The target is an HTH hxlR-type domain-containing protein from Acetobacter.

Target sequence: MPELPAAYRTAPFDEHCAPRRLLRLFNGKWTTMVLHTLHLLGGSSRPGHLLRSIPDLSKKMMTQTLRELERAGLIARTVQQIMPPVVEYSLTEMGQKFIEPIEMLYHWGIEHADLLDRVTAAQHAAKAAMKDQPESITEEC

Starting nanobody sequence: QLQLVESGGGLVQAGGSMRLSCAASRNIRFYWMGWHRQAPGKQRELVAKIIFSFTSYADSVKGRFTISRDNTKNTVYLQMNSLKVEDTAVYYCAAIHFFTGETYWGQGTQVTVSS

In silico complex, binder last:
């Protein structure tokens, strides 16, 4: 077998490993949809247009999601005009890098909708059969 | 609503090439685009689709047909090469809205491949 790179051989394993951090980032209800919609809109958008583009997205959830994405450095907020205030959000170079994995996941989901329907049905049947759901979420890389 | 108009069909000899175009009445950035065809006495079948940057094709046309889109012109293309008599059909452009699933169809354009 080829020898692994030295950094790979010495890296500690913990709950903060890169795959788990990626999954946590994507766990937000609207995170991937807001990022991807900005991409579809050409890389930037005013908040009102973004809100109208995503069905069932509330202004509260959009504002919260935009704040979280801005804090993560994945989008940038620009004031285009002060009176009346005109604000625009744009994907950063870093945010743009996440579009590929988002579209891969969405495409896979689209292609396997029948499988996902069966998974959902099984989950509903299992939940209906149970009196209690005491599952803890403890997961290591 | 979204209106789709196909063009570029007609009569072509077997082995020839043809390019179909589908012009949309508005921006298609939120739509998955595809081409379907219906031969006489047959059910309408998917020929090609483009979802984001991903393309896929029916086995019967793979390697011969290429779907592409130009969002700046609100247009989708189907390049058809090495045409066979079996490719004779009415070709329909389709658009499916990413968020709502609303589906729009063009009126169709006839492609006839003669031997």
């Amino acid at each position: 077998m080829p020898e692994l790179p030295a950094a790979y051989r010495t890296a500690p394993f913990d709950e903060h490993c890169a795959p788990r951090r990626l999954l946590r980032l994507f766990n937000g209800k609207w995170t991937t949809m807001v990022l991807h919609t900005l991409h579809l809109l050409g890389g930037s958008s005013r908040p009102g247009h973004l809100l109208r583009s995503i069905p069932d997205l509330s202004k509260k959830m959009m504002t919260q999601t935009l704040r979280e994405l801005e804090r993560a450095g994945l989008i940038a907020r620009t004031v285009q005009q002060i009176m009346p205030p005109v604000v625009e959000y744009s994907l950063t170079e870093m945010g743009q890098k996440f579009i590929e994995p988002i579209e891969m996941l969405y495409h896979w989901g689209i292609e396997h909708a029948d499988l996902l329907d069966r998974v959902t049905a099984a989950q509903h049947a299992a939940k209906a059969a149970m009196k209690d759901q005491p599952e803890s979420i403890t997961e290591e890389c | 609503q979204l209106q789709l108009v196909e063009s570029g069909g007609g009569l072509v000899q077997a082995g020839g090439s043809m390019r179909l175009s589908c012009a949309a009445s508005r921006n298609i950035r939120f739509y998955w685009m595809g081409w379907h065809r219906q031969a006489p006495g047959k059910q309408r079948e998917l020929v090609a689709k483009i979802i984001f940057s991903f393309t896929s094709y029916a086995d019967s046309v793979k390697g011969r047909f290429t779907i592409s889109r130009d969002n700046t012109k609100n247009t989708v293309y189907l390049q058809m090469n090495s045409l066979k008599v079996e490719d004779t059909a009415v070709y329909y452009c389709a658009a499916i809205h990413f968020f709502t699933g609303e589906t729009y169809w063009g009126q169709g354009t006839q492609v006839t491949v003669s031997s």

All structures and outcomes here are computed rather than measured, so read every effect on binding as a prediction.

## Trial 1: K49->R

The binder's K49 (numbered sequentially along the chain, not by an antibody scheme) sits in CDR2 and forms a salt bridge with target E111. Once K49->R is introduced, the predicted interaction between binder and target stays about the same.

R49 makes the same salt bridge. The glutamate seems content with either positive side chain, and the larger head group of arginine finds nothing extra to do. The starting design remains the incumbent, meaning the best design so far and the one each edit is made on.

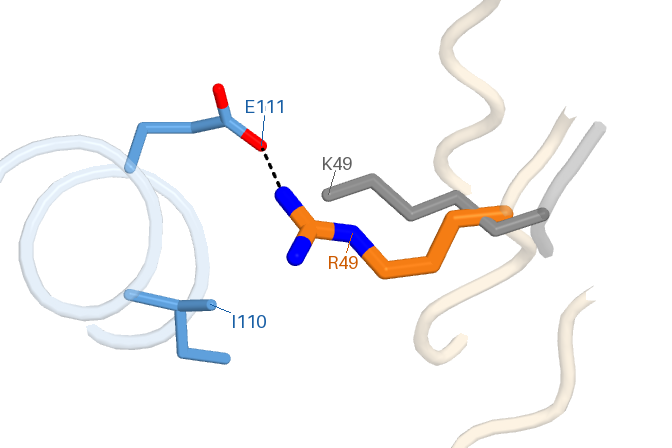
K49->R beside target I110 and E111, with the old side chain in gray, the new one in orange and target residues in blue. Only one of the repeated predictions is pictured each time, with dashes for its possible hydrogen bonds; the text counts only contacts that most of the models share.

## Trial 2: F30->S

F30, in the binder's CDR1, lies against target T37, L40, L41 and S53. With F30->S, the binder is predicted to hold the target less firmly.

S30 only grazes L40. Nearby, binder R29 loses its packing and backbone hydrogen bond with target L41, and binder F99 leaves target I54 while picking up T37 and L40. A small polar side chain probably cannot cover this leucine-rich patch as a phenyl ring does. F30 stays.

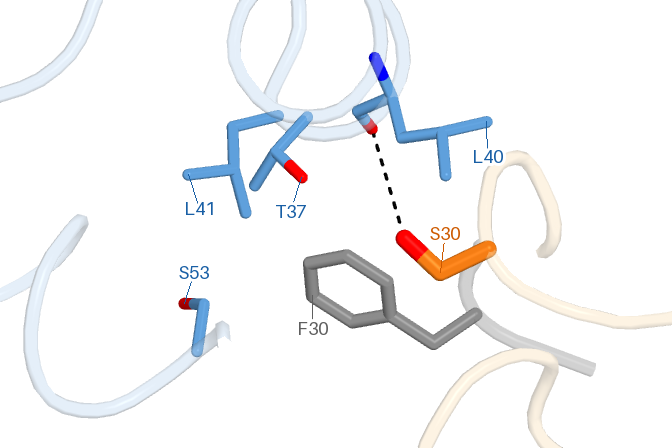
F30->S with target T37, L40, L41 and S53.

## Trial 3: F99->Y

In CDR3, binder F99 touches target M33, S53, I54 and P55. If F99->Y is introduced, the computed verdict for binding is improvement.

Y99 keeps M33 and P55, gives up S53 and I54, and forms a hydrogen bond to target T37. Binder R29 also shifts from target L41 to L40. The likely gain is that the ring retains hydrophobic contact while its added hydroxyl finds a polar partner. Y99 joins the incumbent.

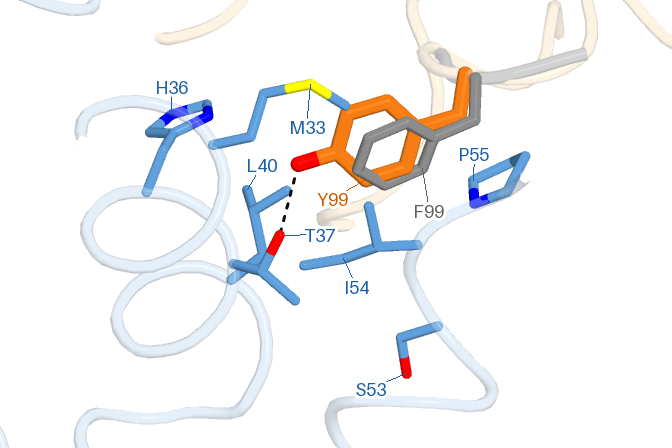
F99->Y among target M33, H36, T37, L40, S53, I54 and P55.

## Trial 4: R29->V

In the incumbent, R29 of CDR1 rests on target L40 and donates a hydrogen bond to the backbone of target H39. Once R29->V is introduced, the modelled interaction strengthens.

V29 has no such hydrogen bond and only brushes L40, so the contacts do not explain the gain. One possibility is that pinning down a long, flexible, charged side chain costs more than its contacts return. V29 is carried forward.

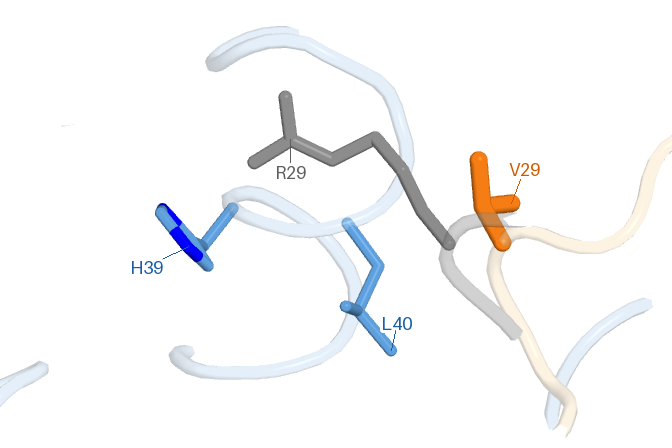
R29->V next to target H39 and L40.

## Trial 5: F52->H

Binder F52, in CDR2, nestles against target H36, E103 and Y106. With F52->H, the binder is expected to hold the target far less firmly.

H52 still touches H36 and E103 and now reaches target L40, but it loses Y106. Histidine is aromatic too, though smaller and much more polar, which suggests that this site needs a hydrophobic ring able to reach the target's tyrosine. The incumbent keeps F52.

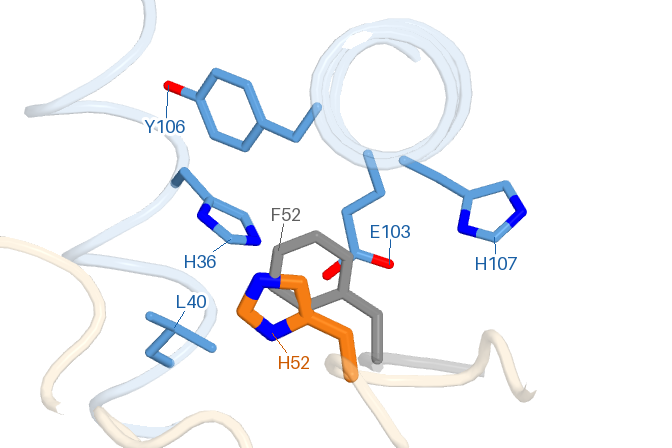
F52->H with target H36, L40, E103, Y106 and H107.

## Trial 6: Y99->W

The binder's Y99 lies against target M33 and P55 and hydrogen bonds to T37. If Y99->W is introduced, the prediction is impaired binding.

W99 retains M33 and P55 and adds target Y106, but the bond to T37 disappears, and binder F54 loses touch with target E103. Extra ring surface apparently does not make up for a well-placed hydroxyl, and the bulk may disturb the fit elsewhere. Y99 stays.

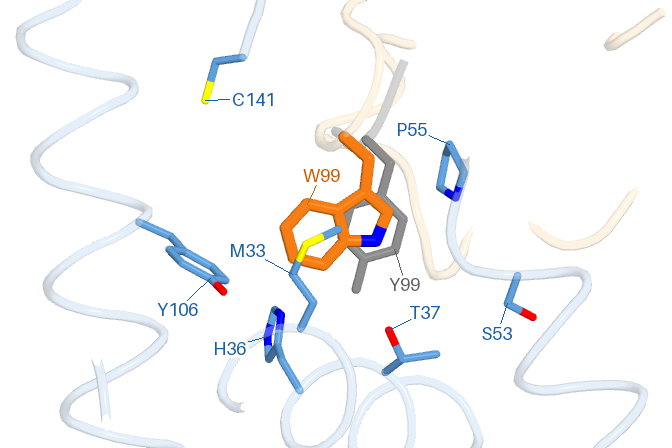
Y99->W amid target residues including M33, T37, P55 and Y106.

## Trial 7: F52->D

This edit puts a short acidic side chain where the binder's F52 meets target H36, E103 and Y106. Once F52->D is introduced, the predicted interaction weakens sharply.

D52 touches and hydrogen bonds to target H39, and binder V29 settles more closely onto target L40. However, the contacts with H36 and Y106 are gone, and the new carboxylate sits close to that of E103. Charge repulsion probably adds to the cost of losing the ring. The incumbent is unchanged.

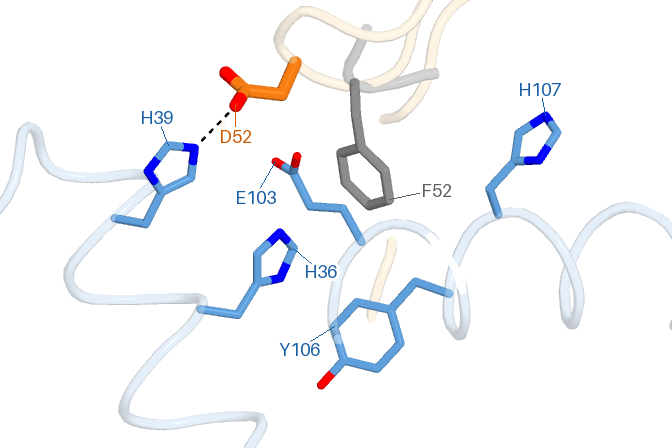
F52->D with target H36, H39, E103, Y106 and H107.

## Trial 8: F52->S

Here a small, neutral side chain replaces the same binder ring against target H36, E103 and Y106. With F52->S, the modelled binder holds the target much less firmly.

S52 hydrogen bonds to target H39 and E103. Binder V29 gains packing against target L40, while binder I51 loses target H107. Serine has no charge, so repulsion is not needed for a large loss here. Histidine, aspartate and serine all give up the phenyl ring and its contact with Y106, which points to hydrophobic packing that new polar contacts do not replace. F52 is retained.

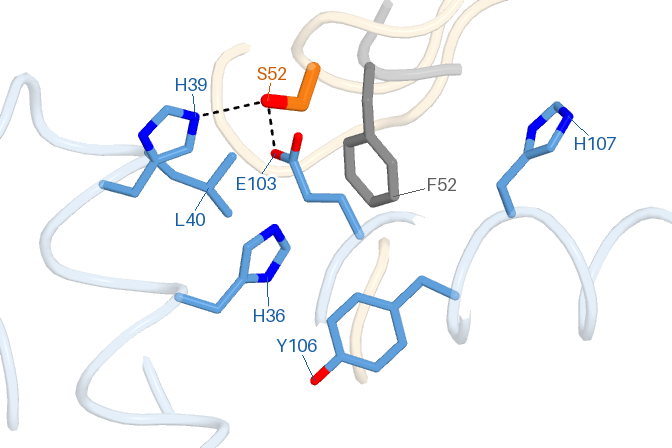
F52->S with target H36, H39, L40, E103, Y106 and H107.

## Trial 9: W32->Y

W32, in the binder's CDR1, leans on target I110. If W32->Y is introduced, binding is expected to improve.

Y32 leans on the same isoleucine and gains no new partner, so the contacts give no clear reason. The smaller ring may simply fit more comfortably at this spot. Y32 becomes part of the incumbent.

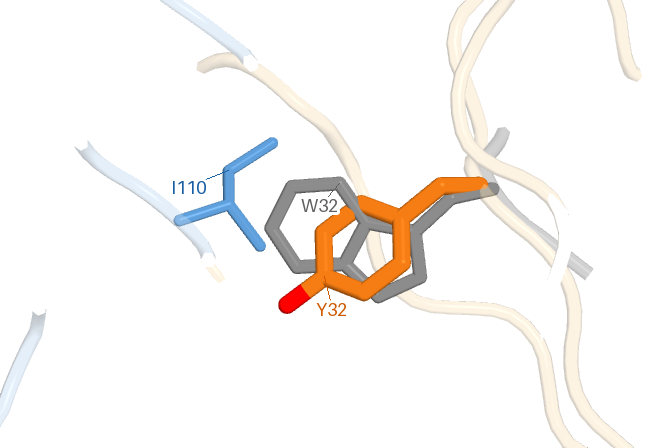
W32->Y beside target I110.

## Trial 10: F98->I

Binder F98 in CDR3, which touches target Y106 in the starting design, lies against target I110 in the incumbent. Once F98->I is introduced, the computed interaction strengthens.

I98 itself makes only glancing contact with target H36 and L40, but its neighbour Y99 gains a hydrogen bond to the backbone of target M33. The benefit may therefore be indirect, with a smaller, branched residue letting the loop seat Y99 better. It is a good reason to inspect the neighbours of any edited residue. I98 is carried forward.

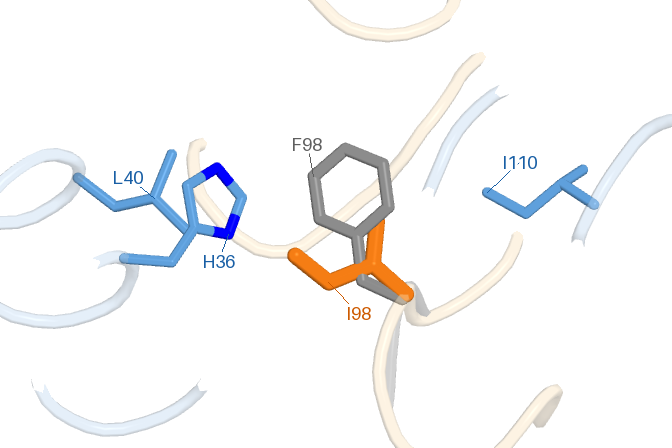
F98->I with target H36, L40 and I110.

## Trial 11: Y99->T

Binder Y99 now hydrogen bonds to target T37 and the backbone of M33, while packing against M33 and P55. With Y99->T, the binder's predicted grip on the target loosens.

T99 keeps only the packing against M33. Threonine also carries a hydroxyl, but presumably on too short a side chain to reach the same partners. Taken with phenylalanine and tryptophan, this suggests that the position rewards a ring with a hydroxyl at its far end. The incumbent keeps Y99.

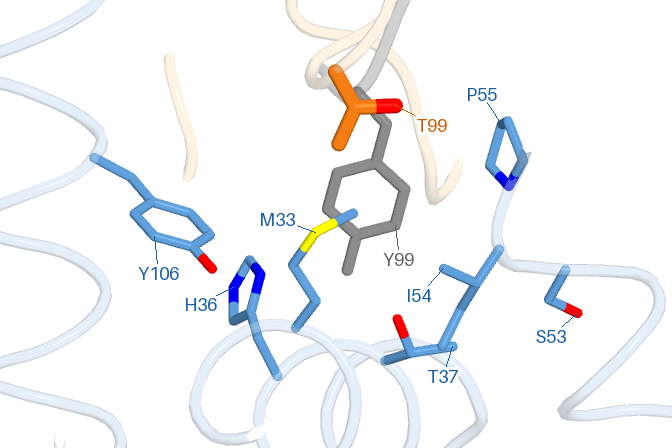
Y99->T amid target residues including M33, T37, S53, I54 and P55.

## Trial 12: Y32->F

The binder's Y32 contacts target I110, and this edit removes only its hydroxyl. If Y32->F is introduced, the modelled verdict for binding is severe impairment.

F32 still sits against I110, so the contacts leave this large drop unexplained. The hydroxyl might matter for solvation or for the binder's own loop shape, but that is conjecture. Even a conservative edit with unchanged contacts can move a prediction a long way. Y32 stays.

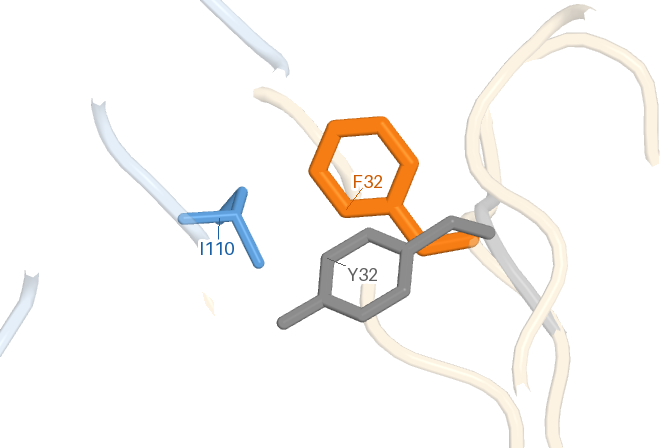
Y32->F beside target I110.

## Trial 13: F54->Y

F54, in the binder's CDR2, rests against target M104 and H107. Once F54->Y is introduced, the predicted interaction persists essentially unaltered.

Y54 touches the same residues and makes no new hydrogen bond to the target. The ring probably does the work, with the hydroxyl tolerated but unused. Compare position 99, where the same chemical change finds a partner. The incumbent retains F54.

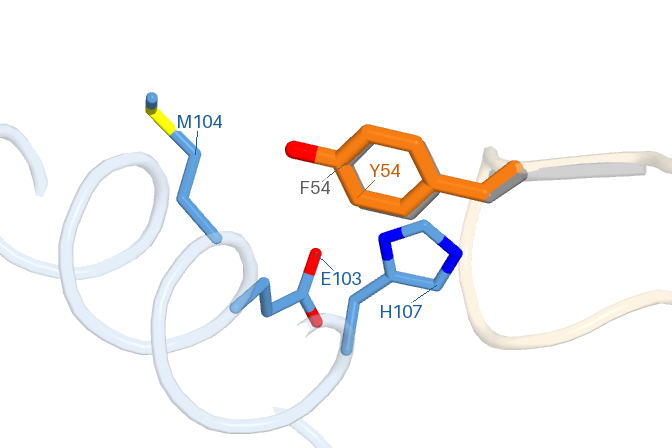
F54->Y with target E103, M104 and H107.

## Trial 14: Y32->P

This edit swaps the binder's Y32, whose ring lies on target I110, for a residue that constrains the backbone. With Y32->P, the binder is predicted to hold the target less firmly.

P32 hardly reaches I110, so lost packing and an altered loop are plausible costs. Yet proline does less harm than phenylalanine, which keeps that contact, so packing against I110 cannot be the whole story at this position. Y32 remains in place.

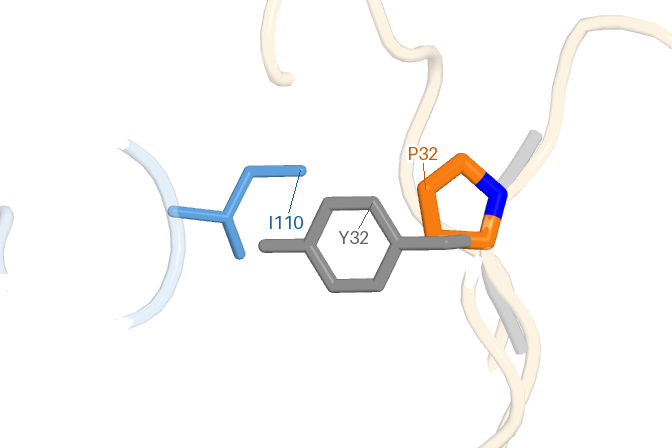
Y32->P beside target I110.

## Trial 15: V29->L

Binder V29 in CDR1 is only in light contact with target L40. If V29->L is introduced, the expected result for binding is no real change.

L29 skims target L40 and L41 without settling against either. The position seems peripheral, with these aliphatic side chains serving about equally well. The incumbent keeps V29.

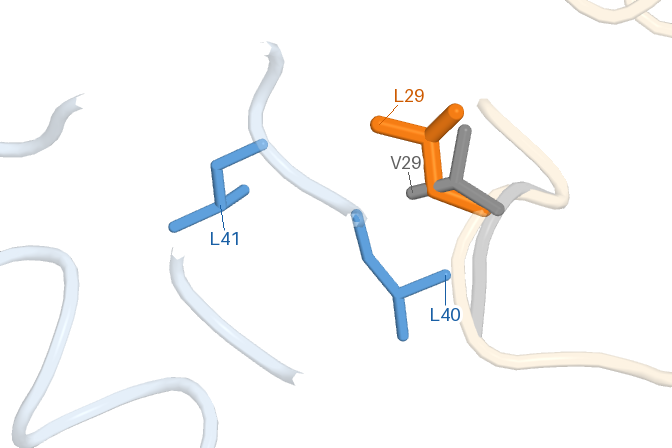
V29->L next to target L40 and L41.

## The best design and what the target wants

The best design overall carries R29->V, W32->Y, F98->I and F99->Y. Its predicted binding is far better than that of the starting nanobody, and its interface is modelled with confidence.

Final sequence: QLQLVESGGGLVQAGGSMRLSCAASRNIVFYYMGWHRQAPGKQRELVAKIIFSFTSYADSVKGRFTISRDNTKNTVYLQMNSLKVEDTAVYYCAAIHIYTGETYWGQGTQVTVSS

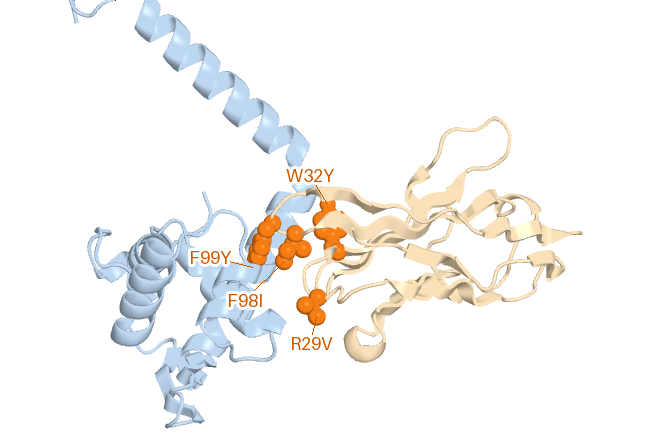
The whole final complex, with the target in pale blue, the binder in pale orange and the side chains that differ from the start as orange spheres.

The predictions favor a binder that lays aromatic rings across this mostly helical site. Phenylalanine is preferred at binder position 52, against target H36, E103 and Y106, and at position 30, over target T37, L40, L41 and S53. Binder position 99 does best with tyrosine, which packs against target M33 and P55 and hydrogen bonds to T37 and the M33 backbone. Tyrosine is also the best of the residues tried at binder position 32, beside target I110, although the contacts do not show why.

Other binder positions allow some choice in the models: lysine or arginine at 49 opposite target E111, and phenylalanine or tyrosine at 54 against target M104 and H107. Aliphatic residues with little direct contact are favored at 29 (valine or leucine over arginine) and 98 (isoleucine over phenylalanine). Binder I51, on target H107 and I110, and binder T100, on target P55, complete the interface, but their preferences are untested.

The predictions argue most strongly against putting a polar or acidic residue at binder position 52 or phenylalanine at 32. They also disfavor serine at 30, proline at 32, and trading the tyrosine at 99 for either a bulkier ring or a short side chain with a hydroxyl.